User: The target is a DUF5629 domain-containing protein from Pseudomonadaceae.

Target sequence: MTDATPNLSSALNDSDMLIINGLHAFEFTFDQHLLIESMDGRDLKRWKFSPEQLAAATFDESLQSWLLINEDGEHRLVCLSAFTGNNNDEDEADADA

Starting nanobody: QVQLQESGGGLVQAGGSLRLSCAASGYTSYIRATAWYRQAPGKEREFVAAIRINGGTNYADSVKGRFTISRDNAKNTVYLQMNSLKPEDTAVYYCAAATRIYYERLIYWGQGTQVTVSS

Modelled complex:
């Protein structure tokens, strides 16, 4: 059986919402580089990741999130696809509720 | 293309409720998620809530428990039910829709609707 370990590029292409460092990011683009914007009412926050930085990302199974490193340091990314539905860890619905 | 029209804003007393609507038209079958943002005077636009095509929802911490996002697919309309409103909820509320066509993710924005919460 093929071991279909998810990779970050596939996860990003399927994502409808991201959470980065605990911040909701509806505004993101993935075109070789990943650009993420999140606005918290005071400051625009931006993250940029190169293809090399994305390729070096690791998946943390315990936190169900990706660890990315860029010039600004370490960042935690949750990818929310059409098949996931929580906001931080408050998924109160199973798929058939 | 997708066009978004917000409605339902207005003046309301603190503790009151409002229901915002975001009606989508155009190529609505490509919409993957719809979000509400708000922008208060002198501040940057901030995320409020989102509903994804599978029905999953996301909320900013400042509104969780008070606001509910929902969708009526027959009307191509997304709603934001806002309860227990506070003066700090005063803002222009914008809806935004994310589409995916082929590999392209595009975001379309409405023109906004004013919500004013008086003490």
């Amino acid at each position: 059986m093929t071991d279909a370990t998810p990779n970050l590029s596939s996860a990003l292409n399927d994502s409808d919402m991201l959470i980065i460092n605990g911040l909701h990011a509806f505004e993101f683009t993935f075109d070789q580089h990943l650009l993420i914007e999140s606005m918290d009412g005071r400051d625009l926050k931006r993250w940029k990741f190169s293809p090399e930085q994305l390729a070096a990302a690791t998946f943390d199974e315990s936190l169900q999130s990706w660890l990315l490193i860029n010039e600004d340091g370490e960042h935690r990314l949750v990818c929310l696809s059409a098949f996931t539905g929580n906001n931080n860890d408050e998924d109160e619905a199973d798929a058939d509720a | 293309q997708v066009q978004l029209q917000e409605s339902g804003g207005g003046l309301v007393q603190a503790g009151g409720s409002l229901r915002l609507s975001c009606a989508a038209s155009g190529y609505t079958s490509y919409i993957r998620a719809t979000a509400w943002y708000r922008q208060a005077p002198g501040k940057e636009r901030e995320f409020v809530a989102a509903i994804r095509i599978n029905g999953g929802t996301n909320y900013a911490d400042s509104v969780k428990g008070r606001f509910t996002i929902s969708r009526d697919n027959a009307k191509n309309t997304v709603y934001l039910q806002m309860n227990s409103l506070k003066p700090e909820d005063t803002a222009v509320y914008y809806c935004a829709a994310a589409t995916r066509i082929y590999y392209e993710r595009l975001i379309y924005w409405g023109q906004g609707t004013q919500v004013t919460v008086s003490s």

Expert: All structures and binding outcomes here are computed predictions, not measurements.

User: In the first trial, would the binder changes I53R and R105Q disrupt binding?

Expert: Yes, predicted binding is badly disrupted. Beforehand, binder I53 rests against target A82, and binder R105 hydrogen-bonds to the target backbone at D16, F26 and F28. The variant has no reliable pose, so neither change can be singled out. The starting design remains the template, the best so far.

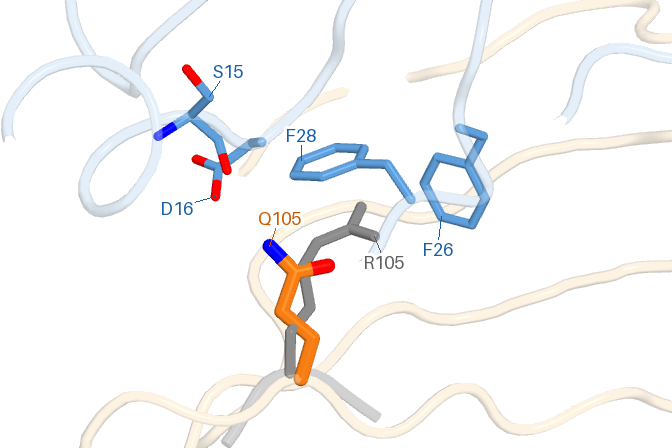
R105Q overlaid on the template's pose, with the old side chain gray, the new one orange and target S15, D16, F26 and F28 blue. In every panel, a dashed line is a polar contact in that particular model; the text counts only contacts that most of the models share.

User: Explain briefly how R52I, R105Q and L106T affect binding.

Expert: They sharply erode predicted binding. In the template, R52 touches target D16 and L80 and bonds to the S81 backbone, while binder L106 has no steady partner. The variant cannot be placed confidently, leaving the cause unclear.

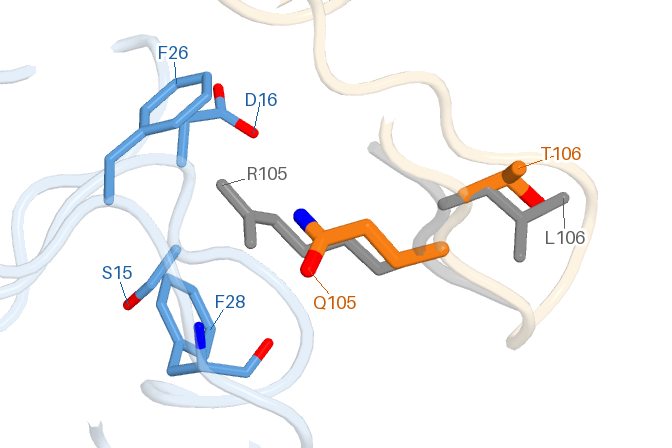
R105Q and L106T overlaid on the template's pose, near target D16, F26 and F28.

User: Are A33L, R52N and N58I bad news for binding?

Expert: Yes, predicted binding suffers greatly, and no dependable pose emerges. Binder A33, R52 and N58 originally meet target F26, D16 and H24, respectively. Leucine might crowd the F26 ring where alanine fits, but any of the changes could be responsible.

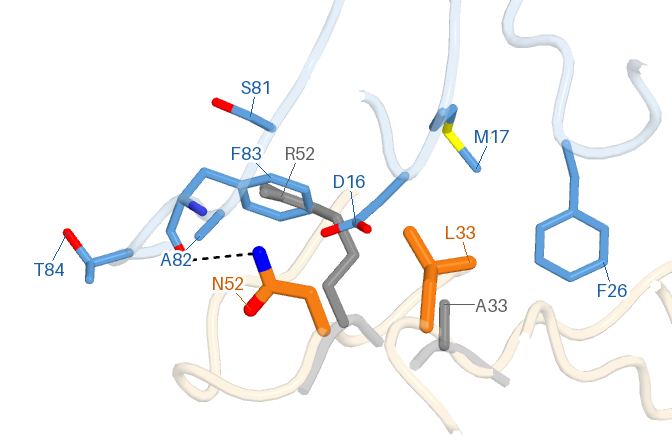
R52N and A33L with target D16, M17, F26 and S81.

User: Suppose R52I, R105Q and I107L were present. Would this be a poorer binder?

Expert: No, it is predicted to be better, and becomes the template. In a shifted pose, binder I52 lies against target D16, M17 and S81, plausibly suiting the nonpolar methionine. Binder Q105 keeps the bonds to the target's D16 and F26 backbone and pairs backbone to backbone with F28. Binder L107 adds a backbone hydrogen bond to target E27, though some framework contacts disappear.

The second trial shares R52I and R105Q, so the difference lies in gaining L107, keeping L106, or both.

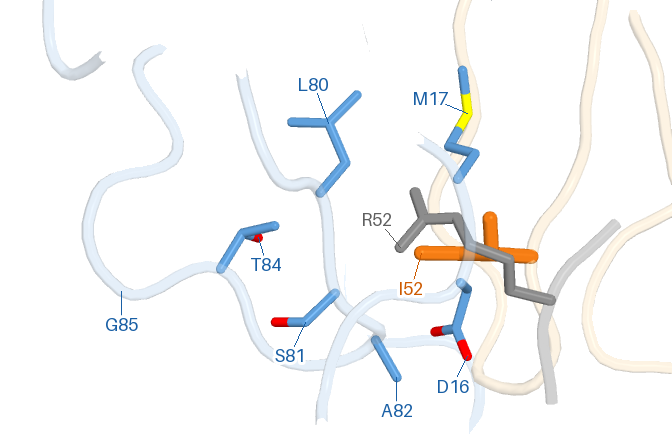
R52I with target D16, M17, L80 and S81.

User: Is the N54S, Q105R, L107I variant stronger or weaker than the template?

Expert: Much weaker in the prediction, with no trustworthy pose. The template's N54 touches target A82, while its Q105 and L107 hold the target's F26 to F28 stretch. Reverting those two may disturb the backbone bonding there, although N54S could also contribute.

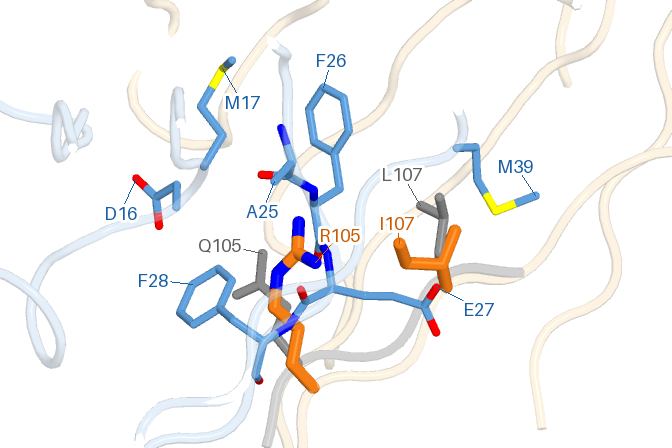
Q105R and L107I overlaid on the template's pose, near target D16, F26, E27 and F28.

User: Would R100I and E104D disrupt binding?

Expert: Yes, severely, the prediction suggests. Binder R100 bonds to the target backbone at N13 and S15 and leans on F30, while binder E104 touches target T29. Isoleucine's side chain cannot donate hydrogen bonds, and aspartate has less reach than glutamate. Either could matter, but there is no reliable pose to check.

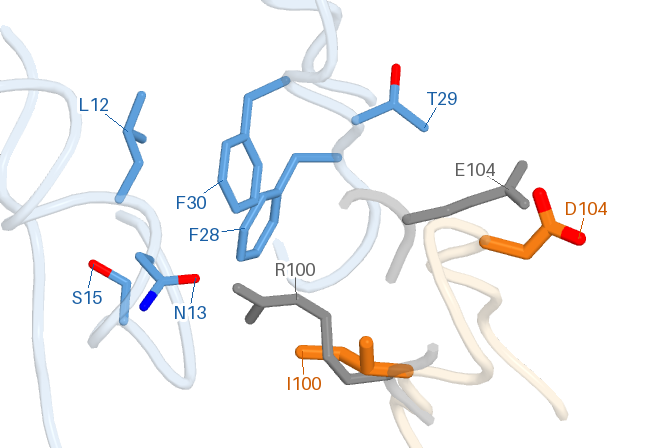
R100I and E104D overlaid on the template's pose, near target N13, S15, T29 and F30.

User: What do N58Y, E104Y and Q105I do to binding?

Expert: They heavily erode expected binding and leave the pose uncertain. The template's N58 hydrogen-bonds to target H24, its E104 meets target T29, and its Q105 bonds to the target backbone. Two bulky rings and a nonpolar side chain may fit these polar contacts poorly.

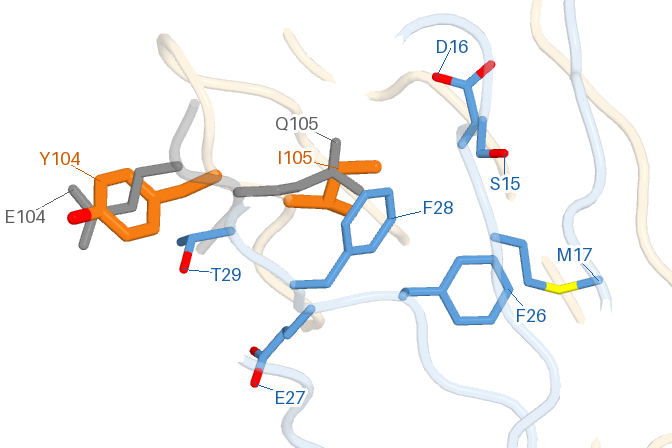
Q105I and E104Y with target D16, F26, F28 and T29.

User: Is I52R with Q105N bad news?

Expert: Yes, modelled binding falls steeply. Binder R52 forms a salt bridge with target D16, but the pose shifts and binder R32 loses its own bridge to that residue. Binder N105 still holds target F28 but lacks the bonds to D16 and F26, perhaps because asparagine is one carbon shorter than glutamine.

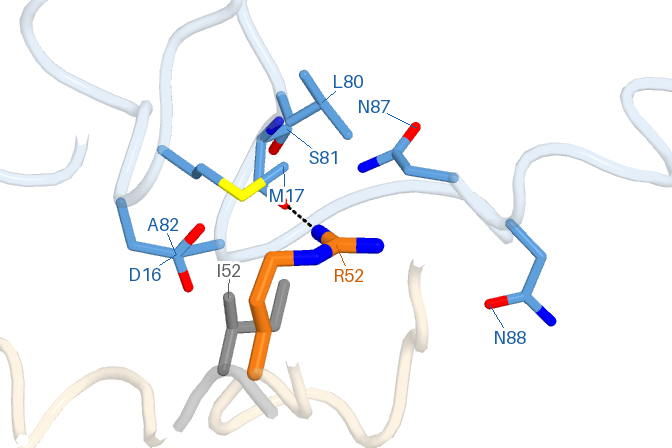
I52R with target D16, M17, L80 and S81.

User: Suppose the binder carried N54G and N58E. Would it bind more poorly?

Expert: No, it is expected to bind better, and both changes join the template. Binder E58 keeps the hydrogen bond to target H24 and adds contact with M17 and L80, probably through its longer side chain. Binder G54 only grazes target A82 and N87. The new contacts point toward E58, but glycine's flexibility could also help.

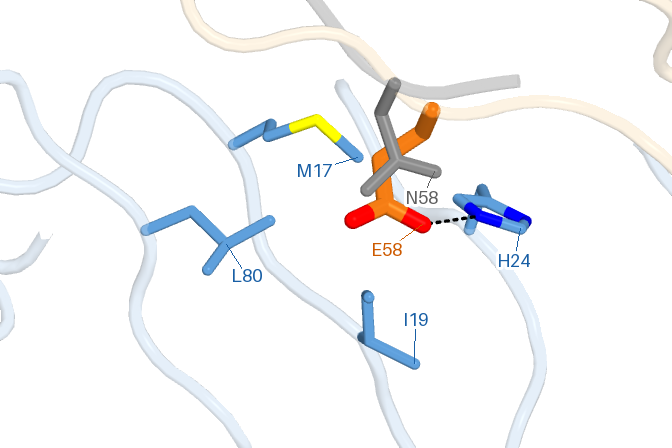
N58E with target M17, I19, H24 and L80.

User: Is the A35F, R100F variant a stronger or weaker binder than the template?

Expert: Far weaker, as computed, with no convincing pose. Binder A35 sits against target F26, where another ring may not fit. Binder R100 touches target F28 and F30 and bonds to the N13 and S15 backbone. Phenylalanine might suit those rings, but its side chain cannot supply the bonds.

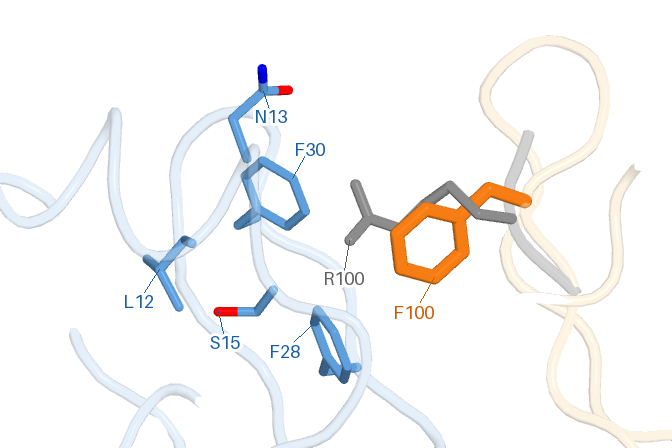
R100F overlaid on the template's pose, near target N13, S15, F28 and F30.

User: Would I52R and Q105R disrupt binding?

Expert: Yes, predicted binding drops sharply. The pose moves, and binder R52 bonds to target S81 and T84 but leaves M17. Binder R105 reaches the target's S15 backbone while giving up the bonds to D16, F26 and F28, a loss the new contacts apparently cannot offset.

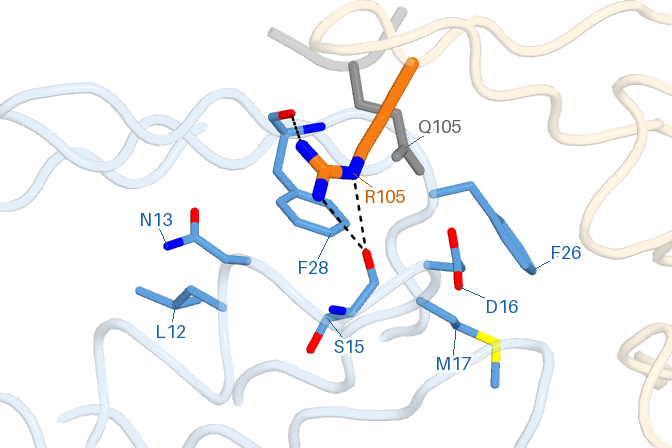
Q105R with target S15, D16, F26 and F28.

User: Explain how I53R and T99V alter binding.

Expert: They boost predicted binding, and both enter the template. Binder I53 only brushes target D16, whereas R53 settles against it with a salt bridge and a backbone hydrogen bond. Binder R32 and R100 also gain bonds to target N13 and S15, respectively. Binder position 99 has no steady contact before or after, so charge pairing is the likelier explanation, though it is not isolated. I53R also appears in the unfavorable first trial, so context seems to matter.

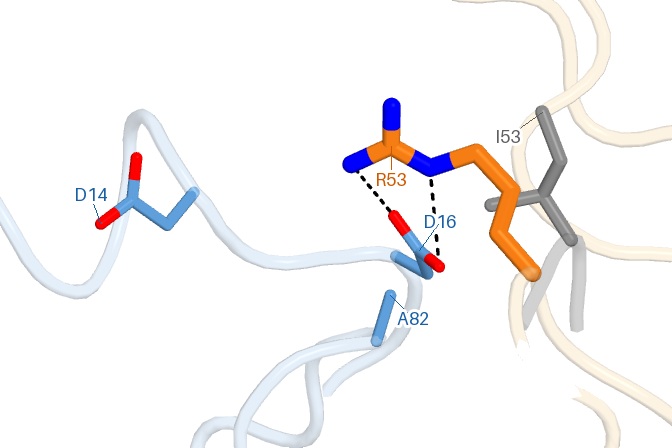
I53R with target D14, D16 and A82.

User: Frankly, are R53K and G55Y bad news?

Expert: Yes, expected binding suffers badly. Binder K53 keeps the positive charge but scarcely meets target D16, suggesting that arginine's reach and forked tip matter. Binder Y55 adds contacts with target L80, G85 and N86, yet binder I52 loses target L80 and S81, possibly displaced by the ring.

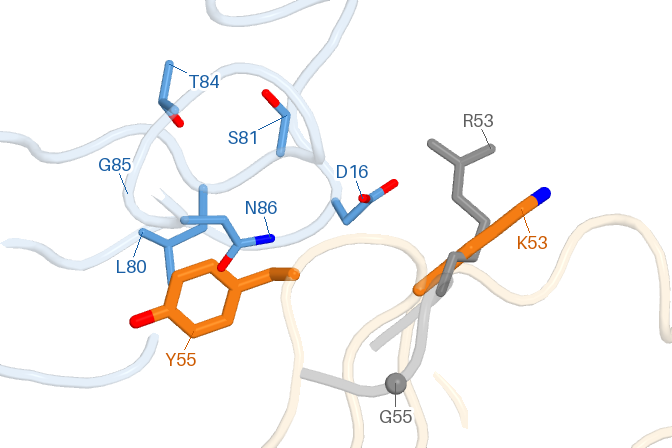
G55Y and R53K near target D16, L80, G85 and N86, with the template overlaid on the new pose.

User: Suppose R53N and G55H were present instead. Would that make a poorer binder?

Expert: Yes, a much poorer one by prediction. Neutral N53 in the binder loses the salt bridge to target D16. Binder H55 touches target L80, and binder I52 again loses target L80 and S81. Both this trial and the previous one remove the arginine and add a ring, so the two effects cannot be separated.

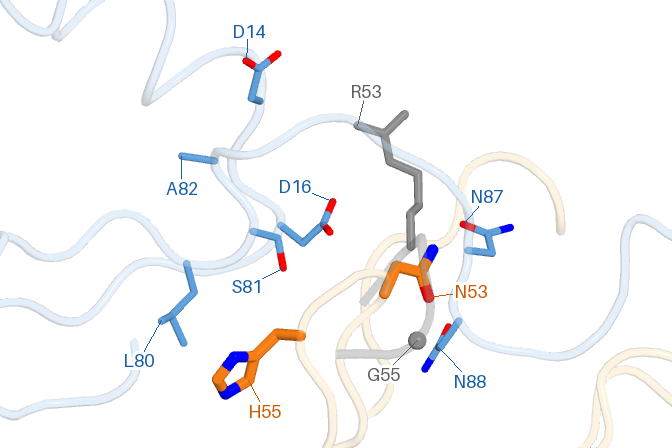
R53N and G55H with target D16, L80 and S81.

User: Is the I52R, L107I variant stronger or weaker than the template?

Expert: Weaker in the prediction. Binder R52 retains contact with target D16, M17 and L80, but its neighbor R53 no longer nestles against D16. Binder I107 loses target F26 and the backbone bond to E27, perhaps because isoleucine branches closer to the main chain than leucine.

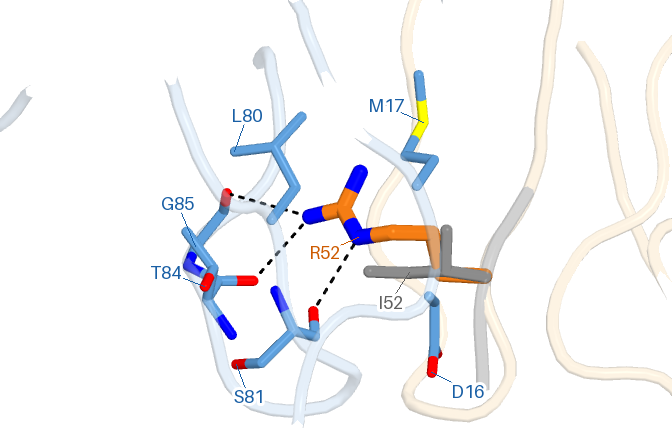
I52R near target D16, M17, L80 and S81, with the template overlaid on the new pose.

User: Would R100G and Y103R disrupt binding?

Expert: Yes, the predicted loss is large. Binder R100 bonds to the target backbone at L12, N13 and S15 and lies against F28 and F30, whereas G100 makes no lasting contact. Binder R103 keeps the backbone pairing with target F30 but loses D31. Removing R100 is probably the greater cost.

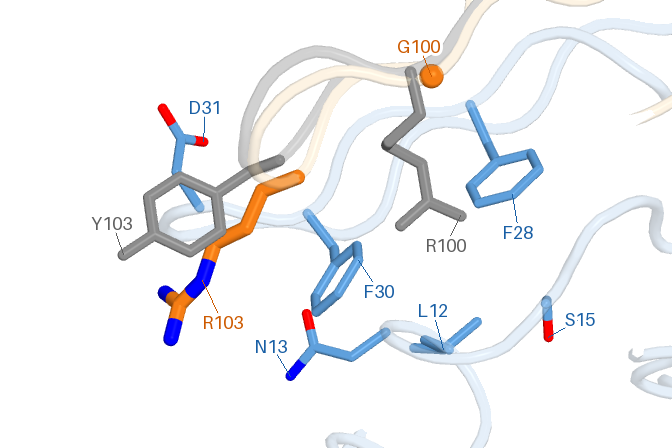
Y103R and R100G with target L12, N13, S15, F28, F30 and D31.

User: Which design is best overall?

Expert: The template carrying R52I, I53R, N54G, N58E, T99V, R105Q and I107L. It is predicted to bind far better than the start, with a confidently modelled interface.

Final sequence: QVQLQESGGGLVQAGGSLRLSCAASGYTSYIRATAWYRQAPGKEREFVAAIIRGGGTEYADSVKGRFTISRDNAKNTVYLQMNSLKPEDTAVYYCAAAVRIYYEQLLYWGQGTQVTVSS

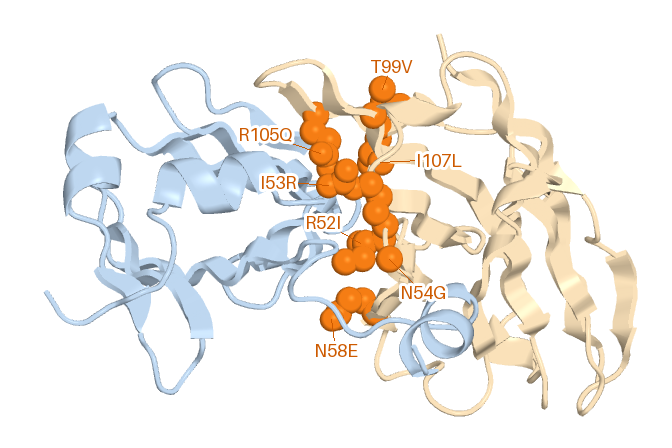
The final complex, with the target pale blue, the binder pale orange and side chains that differ from the start as orange spheres.

User: What does this target want from a binder?

Expert: The predictions favor a nonpolar cradle for target F26, built from the binder's small A33, A35, A50 and A98, aromatic Y37 and F47, and L107. They also favor hydrogen bonds along the target's exposed backbone, with binder R100 reaching target L12, N13 and S15, binder Q105 holding target D16, F26 and F28, and binder Y103 pairing with target F30. Binder arginines at 32 and 53 complement the acidic target D16, while nonpolar I52 and long, polar E58 cover target M17 and L80, the glutamate also bonding to target H24.

Because the changes come in groups, the cautions are tentative. In the binder, the predictions disfavor replacing R53, R100 or Q105, restoring arginine at 52 or isoleucine at 107, and adding bulk at 33, 35 or 55.